# Editing a nanobody against a streptococcal DUF4649 protein

Our target is a DUF4649 domain-containing protein from Streptococcus: MLEITYLDAGKREQVVIFDTYNEFVRSEQACWHDIHDYFKALKVVYNGHDLNFQGPYGDIYQFLLKLALTQFEA

Our starting binder is this nanobody, numbered sequentially along its chain: QVQLQESGGGLVQAGESLRLSCAASGGTSSVRSYGWFRQAPGKEREFVASISWNGGRRYAMDFVKGRFTISRDNSKNTLYLQMNSLKPEDTAVYYCAARDSSGIVSIPEYWAYWGQGTQVTVSS

In silico complex, binder last:
Amino acid sequence: MLEITYLDAGKREQVVIFDTYNEFVRSEQACWHDIHDYFKALKVVYNGHDLNFQGPYGDIYQFLLKLALTQFEA
Amino acid sequence: QVQLQESGGGLVQAGESLRLSCAASGGTSSVRSYGWFRQAPGKEREFVASISWNGGRRYAMDFVKGRFTISRDNSKNTLYLQMNSLKPEDTAVYYCAARDSSGIVSIPEYWAYWGQGTQVTVSS
């Protein structure tokens, strides 16, 4: 479960929840534009773990790719 | 030509729970997302929560996170909003909505189909 808290254009906090990492990847690959890349992401939580990400929503995918590879290298 | 019918509204006391239902019919194969909005007297229609057509993505305003859960039963083509720990400020008409295009989920103008609304009243 991937949970992302972000600010929309009206500066209101919203939360999006993806059931799986693969659901997030599908949404990024489909380019659905439900959330603009320039919206500020305040928190990214994966399976209950805060990954300490803050920055543009559009940067999350690359961040998770790097983090996910590190976490699964064992 | 998507048609939406809400049910399950009513009068409850603060702290209680209520489950709203929305039956979808018609040309639903084009729907990208279903959602719930609410409108309190004298206020603009406000986004509450939405769910993608496949159920794999859910959006919610932070102020309802942990209290409200959106879900969908694919076999019955029915959308639900489970509302727990209700507060008087949750009093509003709740609208079911559907959209068939892209756009920011919290903006009502991107939603093409709307139900008639169901009243939820939370007394102290």

Every structure and effect here is computed rather than measured, and comes from comparing predicted interfaces.

## 1. Arg57Leu

Following Arg57Leu, the nanobody is predicted to bind the target more weakly. We are in the binder's CDR2 loop, where arginine rests against the target's Phe18. Leucine might seem a natural partner for that ring, but the model cannot place this design reliably, which suggests that arginine offers more than a greasy surface. The starting sequence remains our working design.

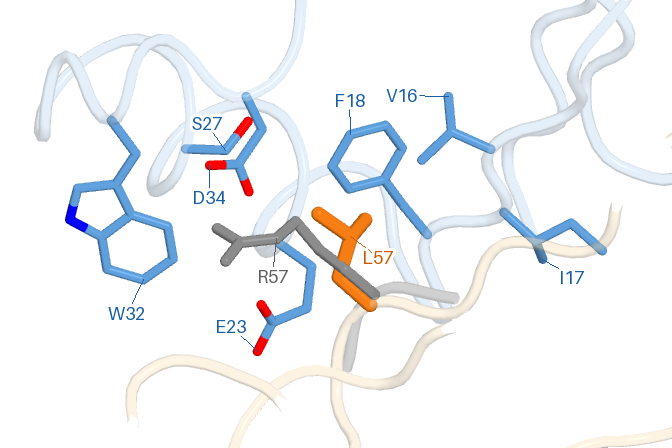
Arg57Leu is overlaid on the earlier pose, with the old side chain gray, the new one orange and target residues, including Phe18 and Trp32, blue. Dashes in these pictures mark polar contacts in a single prediction; the text goes by what most predictions agree on, which may be fewer bonds.

## 2. Tyr59Arg

Introduced into the working design, Tyr59Arg produces a large loss in predicted binding. This CDR2 tyrosine lies against the target's Val16, Asp34 and Ile35, and hydrogen-bonds to Asp34. With arginine, no dependable binding arrangement emerges. A plausible reading is that a charge is costly beside valine and isoleucine, even with an aspartate nearby. We keep the tyrosine.

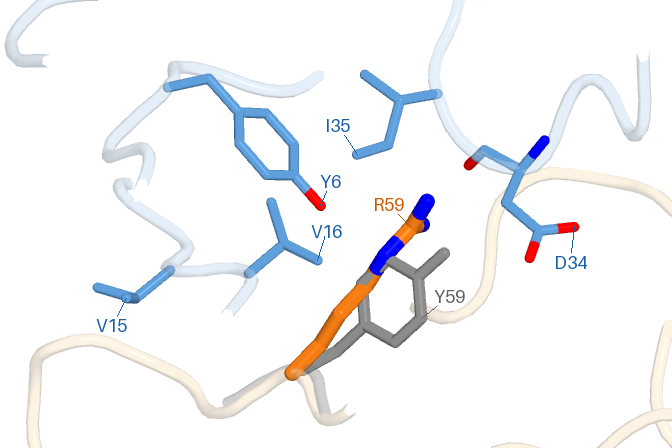
Tyr59Arg is overlaid on the earlier pose, beside target Val16, Asp34 and Ile35.

## 3. Tyr59Ile

When Tyr59Ile is introduced into the working design, predicted binding is improved. Isoleucine gives up the hydrogen bond to the target's Asp34 but stays against Val16 and Ile35. Meanwhile, the binder's Arg57 gains a hydrogen bond to target Ser27. So the nonpolar contact seems to be what matters at position 59, and a smaller residue may let its neighbours settle better. This becomes our working design.

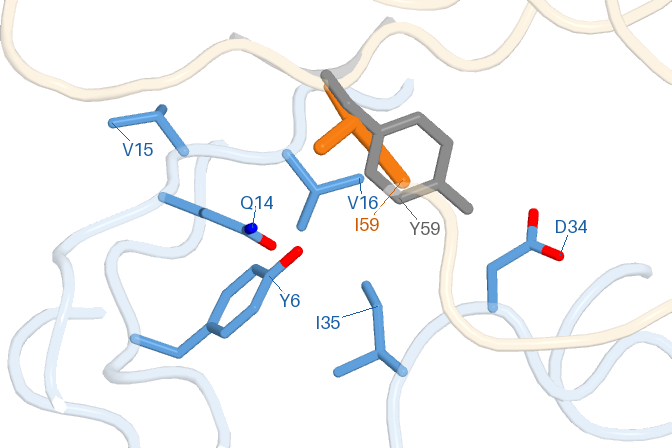
Tyr59Ile is shown with target Val16, Asp34 and Ile35.

## 4. Trp53Ser

When Trp53Ser is applied, the model says contact with the target should persist about unchanged. We are removing a big ring from CDR2, but that ring only grazes the target's Trp32, and serine makes no consistent contact. There is apparently little here to lose. The edit is not carried forward.

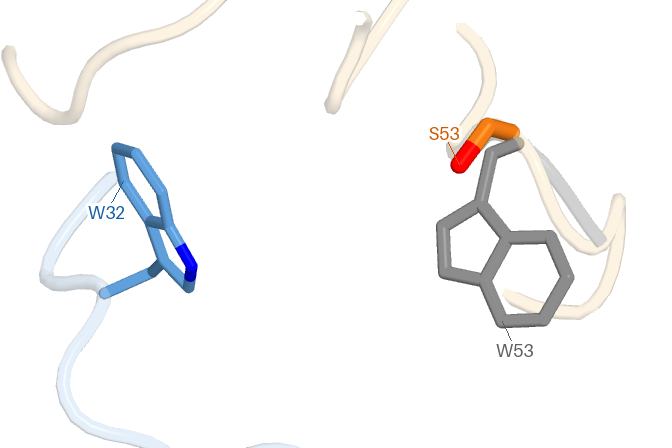
Trp53Ser is shown with target Trp32.

## 5. Arg57Thr

Following Arg57Thr, the binder is expected to hold the target far more weakly. Consider what this arginine does in the working design: it lies along the target's Val16, Phe18 and Trp32, hydrogen-bonds to Ser27 and forms a salt bridge with Asp34. With threonine, as with leucine, the model finds no convincing placement. Both probably lack the reach and the charged tip to span this mixed surface. Arginine stays.

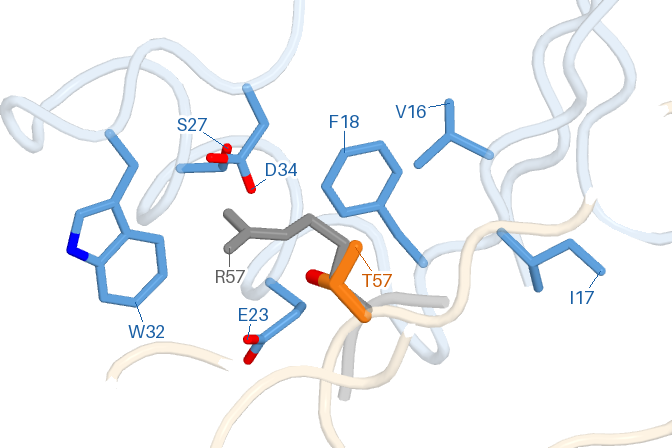
Arg57Thr is overlaid on the earlier pose, among target Val16, Phe18, Ser27, Trp32 and Asp34.

## 6. Ile104Tyr

Introduced into the working design, Ile104Tyr produces essentially no net change in computed binding. Now we are in CDR3, where isoleucine leans on the target's His36 and Phe39. Tyrosine keeps both contacts and adds a hydrogen bond to His36. Why no gain? Perhaps that bond only repays the cost of taking its partners away from water. We keep isoleucine.

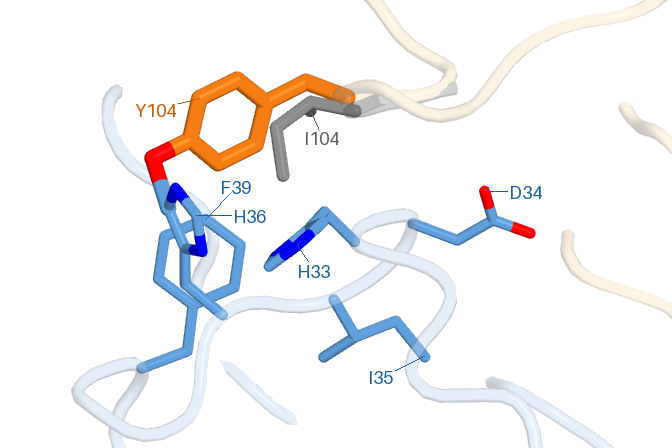
Ile104Tyr is shown with target His36 and Phe39.

## 7. Arg58His

When Arg58His is introduced into the working design, modelled binding is weakened. This CDR2 residue pairs its backbone with that of the target's Ile17, and histidine preserves the pairing. What disappears is the salt bridge to target Asp19. Histidine is shorter and mostly uncharged, so the missing charge pair is the likely cause. We stay with arginine.

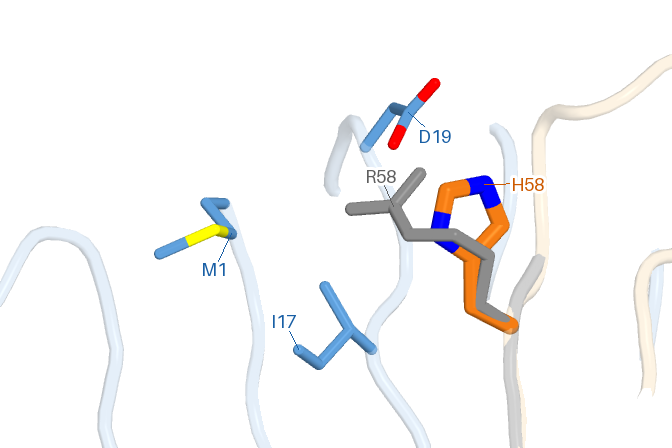
Arg58His is shown with target Ile17 and Asp19.

## 8. Ile104Val

When Ile104Val is applied, the predicted hold on the target stays much as it is. Valine still reaches the target's His36 and Phe39. Backbone hydrogen bonds also appear, from binder Val104 to target His33 and from binder Val105 to target Asp34, though they bring no clear benefit. Position 104 seems to tolerate different shapes that cover those rings. The working design is unchanged.

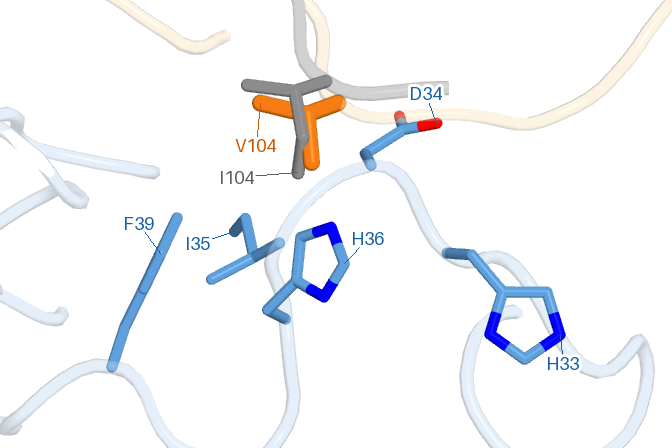
Ile104Val is shown with target His33, Asp34, His36 and Phe39.

## 9. Arg32Glu + Ile59Leu

Following Arg32Glu + Ile59Leu, the nanobody is predicted to bind more weakly. In CDR1, the new glutamate still touches the target's Trp32, but brings a negative charge close to target Asp34. Leucine keeps isoleucine's contacts with target Val16 and Ile35, while the binder's Arg57 loses its hydrogen bond to target Ser27. Charge repulsion or a subtle shift in CDR2 could be responsible, and we cannot separate them. Neither edit is kept.

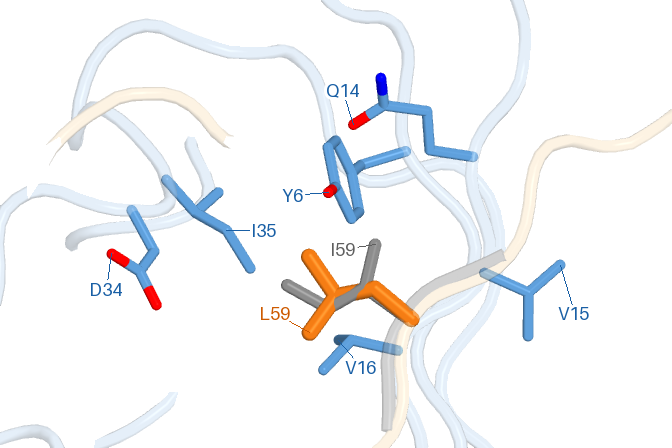
Ile59Leu is shown with target Val16 and Ile35.

## 10. Gly55Thr

Introduced into the working design, Gly55Thr produces a loss in predicted binding. Glycine skims the target's Asp19, and threonine only brushes its Glu23. The larger changes are next door in CDR2: binder Asn54 loses its hydrogen bond to Glu23, and binder Gly56 its backbone pairing with Asp19. New hydrogen bonds from binder Gly103 to target Asp34 and binder Ser106 to target Asp8 do not compensate. Glycine may permit a turn that threonine strains, and we retain it.

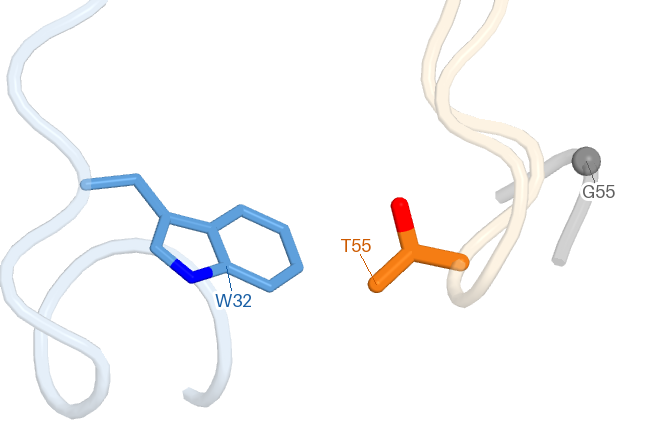
Gly55Thr is shown with target Trp32, the old binder overlaid on the new pose.

## 11. Gly56His + Gly103His

When Gly56His + Gly103His is introduced into the working design, computed binding is improved. In CDR2, His56 keeps the backbone pairing with the target's Asp19, adds a side-chain hydrogen bond to it, and nestles against Asp19 and Glu23. In CDR3, His103 has only glancing contact with target His33 and Asp34, just like glycine. Elsewhere, binder Ser102 gains a hydrogen bond to the backbone of target His33, and binder Asn54 loses its bond to Glu23.

The contacts point toward His56, but the edits arrive together, so the credit belongs to the pair. Both enter the working design.

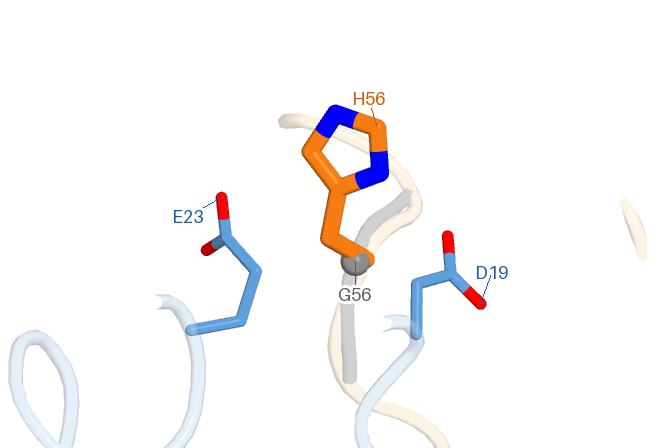
Gly56His is shown with target Asp19 and Glu23.

## 12. Ser106Glu

When Ser106Glu is applied, contact with the target is expected to strengthen. This CDR3 serine hardly reaches the target's Asp8, Arg12 and Gln14. The longer glutamate lies against Asp8 and hydrogen-bonds to target Gln14 and the backbone of target Ala9. Notice that it also puts like charges side by side, and that binder Arg32 loses contact with target Trp32. The new bonds appear to outweigh those costs, and we carry Glu106 forward.

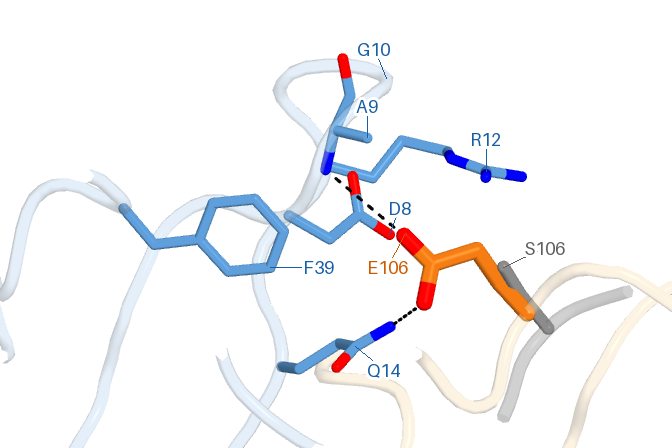
Ser106Glu is shown with target Asp8, Ala9, Arg12 and Gln14.

## 13. Ile104Trp + Glu106Arg

Following Ile104Trp + Glu106Arg, the nanobody is modelled as binding far more weakly. These edits replace the side chain that covers the target's His36 and Phe39, and the one that bonds to its Ala9 and Gln14. The resulting complex is too uncertain for us to read contacts. Tryptophan may be too bulky, or arginine may be repelled by target Arg12, but those are guesses. We discard both edits.

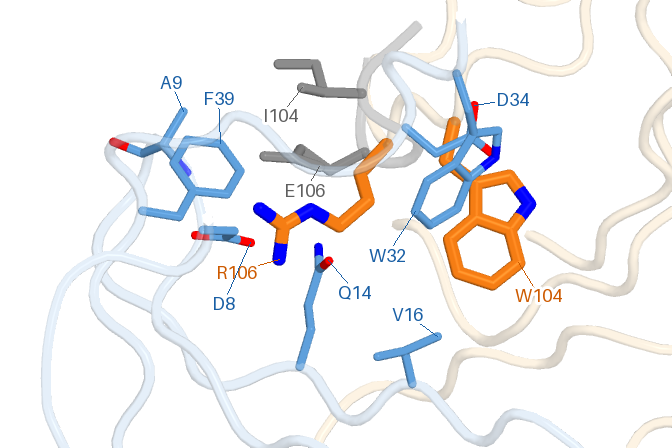
Ile104Trp + Glu106Arg is overlaid on the earlier pose, with target Asp8, Ala9, Gln14 and Phe39.

## 14. Arg57Tyr + Ile104Gly

Introduced into the working design, Arg57Tyr + Ile104Gly produces a large drop in predicted binding. Tyrosine still meets the target's Phe18 and hydrogen-bonds to its Asp34, but gives up arginine's contacts with target Val16 and Trp32. Glycine loses the snug fit against target His36 and Phe39, along with the backbone bond to His33.

The neighbours shift too. Binder His56 trades side-chain contact with target Asp19 for a bond to Glu23, and binder Ser102 lets go of target His33. Added contacts from binder Trp53 and Arg58 do not make up the difference. Either edit could be to blame, and neither stays.

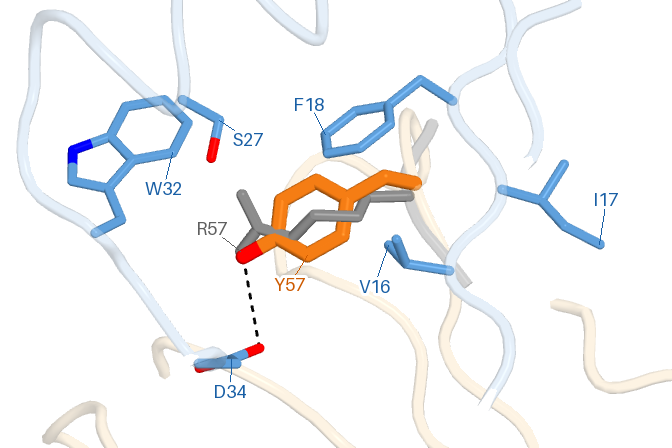
Arg57Tyr is shown with target Val16, Phe18, Trp32 and Asp34.

## 15. Ser102Thr

When Ser102Thr is introduced into the working design, predicted binding is greatly weakened. All we add is a methyl group. Yet serine hydrogen-bonds to the target's Asp34 and the backbone of its His33, while threonine makes no lasting contact, and the salt bridge from binder Arg99 to Asp34 goes too. This part of CDR3 may have no room for a branched side chain. We keep serine.

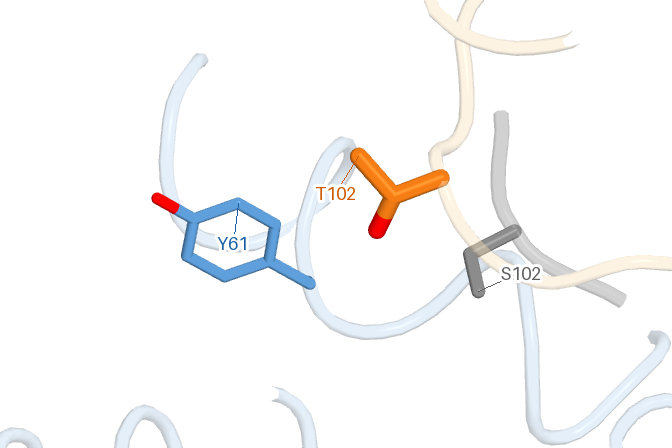
Ser102Thr is shown with target Tyr61, the old binder overlaid on the new pose.

## 16. Glu106Asn

When Glu106Asn is applied, contact with the target is expected to weaken. Asparagine removes the like-charge encounter with the target's Asp8 and even hydrogen-bonds to it, but loses the bonds to target Ala9 and Gln14. Binder Ser102 and Val105 also lose contacts with target Asp34, and binder Ile104 leaves target Phe39. New contacts around the target's Trp32 and His33 do not offset this. Glutamate's reach seems worth its charge, so it stays.

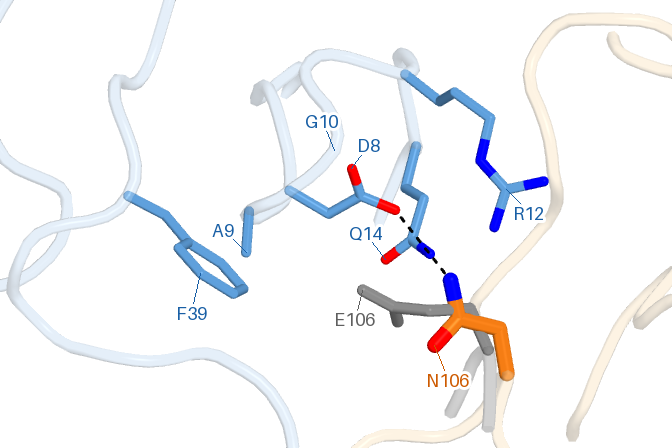
Glu106Asn is shown with target Asp8, Ala9, Gln14 and Phe39.

## 17. Arg32Gly + Arg99Ser

Following Arg32Gly + Arg99Ser, the nanobody is predicted to bind far more weakly. In the working design, Arg32 of CDR1 merely grazes the target's Cys31, whereas Arg99 of CDR3 forms a salt bridge with target Asp34. Without them, the model cannot settle on a complex. Losing that bridge is the likelier cause, although no design isolates it. Both arginines remain.

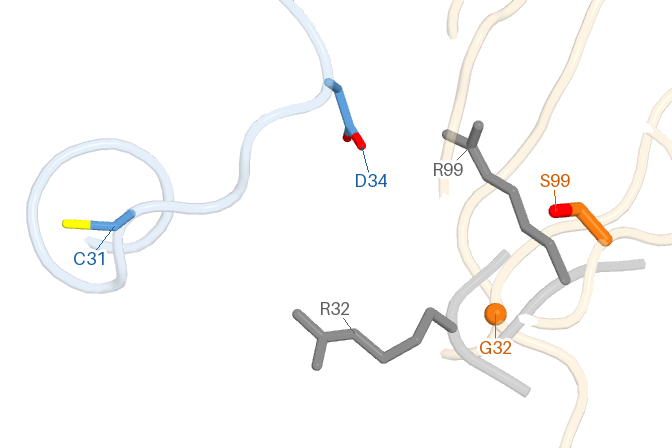
Arg32Gly + Arg99Ser is shown with target Cys31 and Asp34.

## What the predictions favor

Our best design carries Gly56His + Tyr59Ile + Gly103His + Ser106Glu. Its interface is modelled with confidence, and its predicted binding is far better than the start's.

Here is its sequence: QVQLQESGGGLVQAGESLRLSCAASGGTSSVRSYGWFRQAPGKEREFVASISWNGHRRIAMDFVKGRFTISRDNSKNTLYLQMNSLKPEDTAVYYCAARDSSHIVEIPEYWAYWGQGTQVTVSS

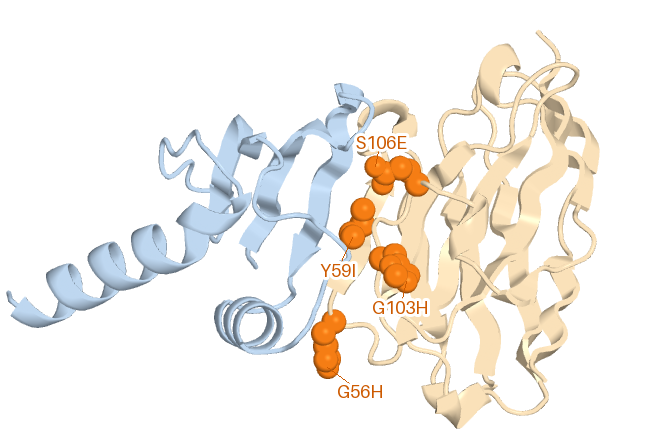
The final complex shows the target in pale blue and the binder in pale orange, with side chains that differ from the start as orange spheres.

So what does this target want? The predictions favor a binder whose backbone, at positions 56, 58, 60 and 62, pairs with the target's Asp19, Ile17, Val15 and Glu13. Along that stretch, they favor a long arginine at 57 across target Val16, Phe18 and Trp32, another at 58 opposite target Asp19, and a nonpolar isoleucine at 59 against target Val16 and Ile35. Histidines at 56 and 103 are favored as a pair. The binder's framework residues Met61 and Lys65 add contacts, though no edit tests them.

In CDR3, the predictions favor a positive Arg99 and a small, polar Ser102 facing target Asp34. Position 104 can cover target His36 and Phe39 with isoleucine, valine or tyrosine, and a glutamate at 106 reaches target Ala9 and Gln14.

They argue against replacing the binder's arginines at 57 and 58, putting a positive charge at 59, adding a branched side chain at 55 or 102, and shortening the glutamate at 106 just to relieve a nearby like charge.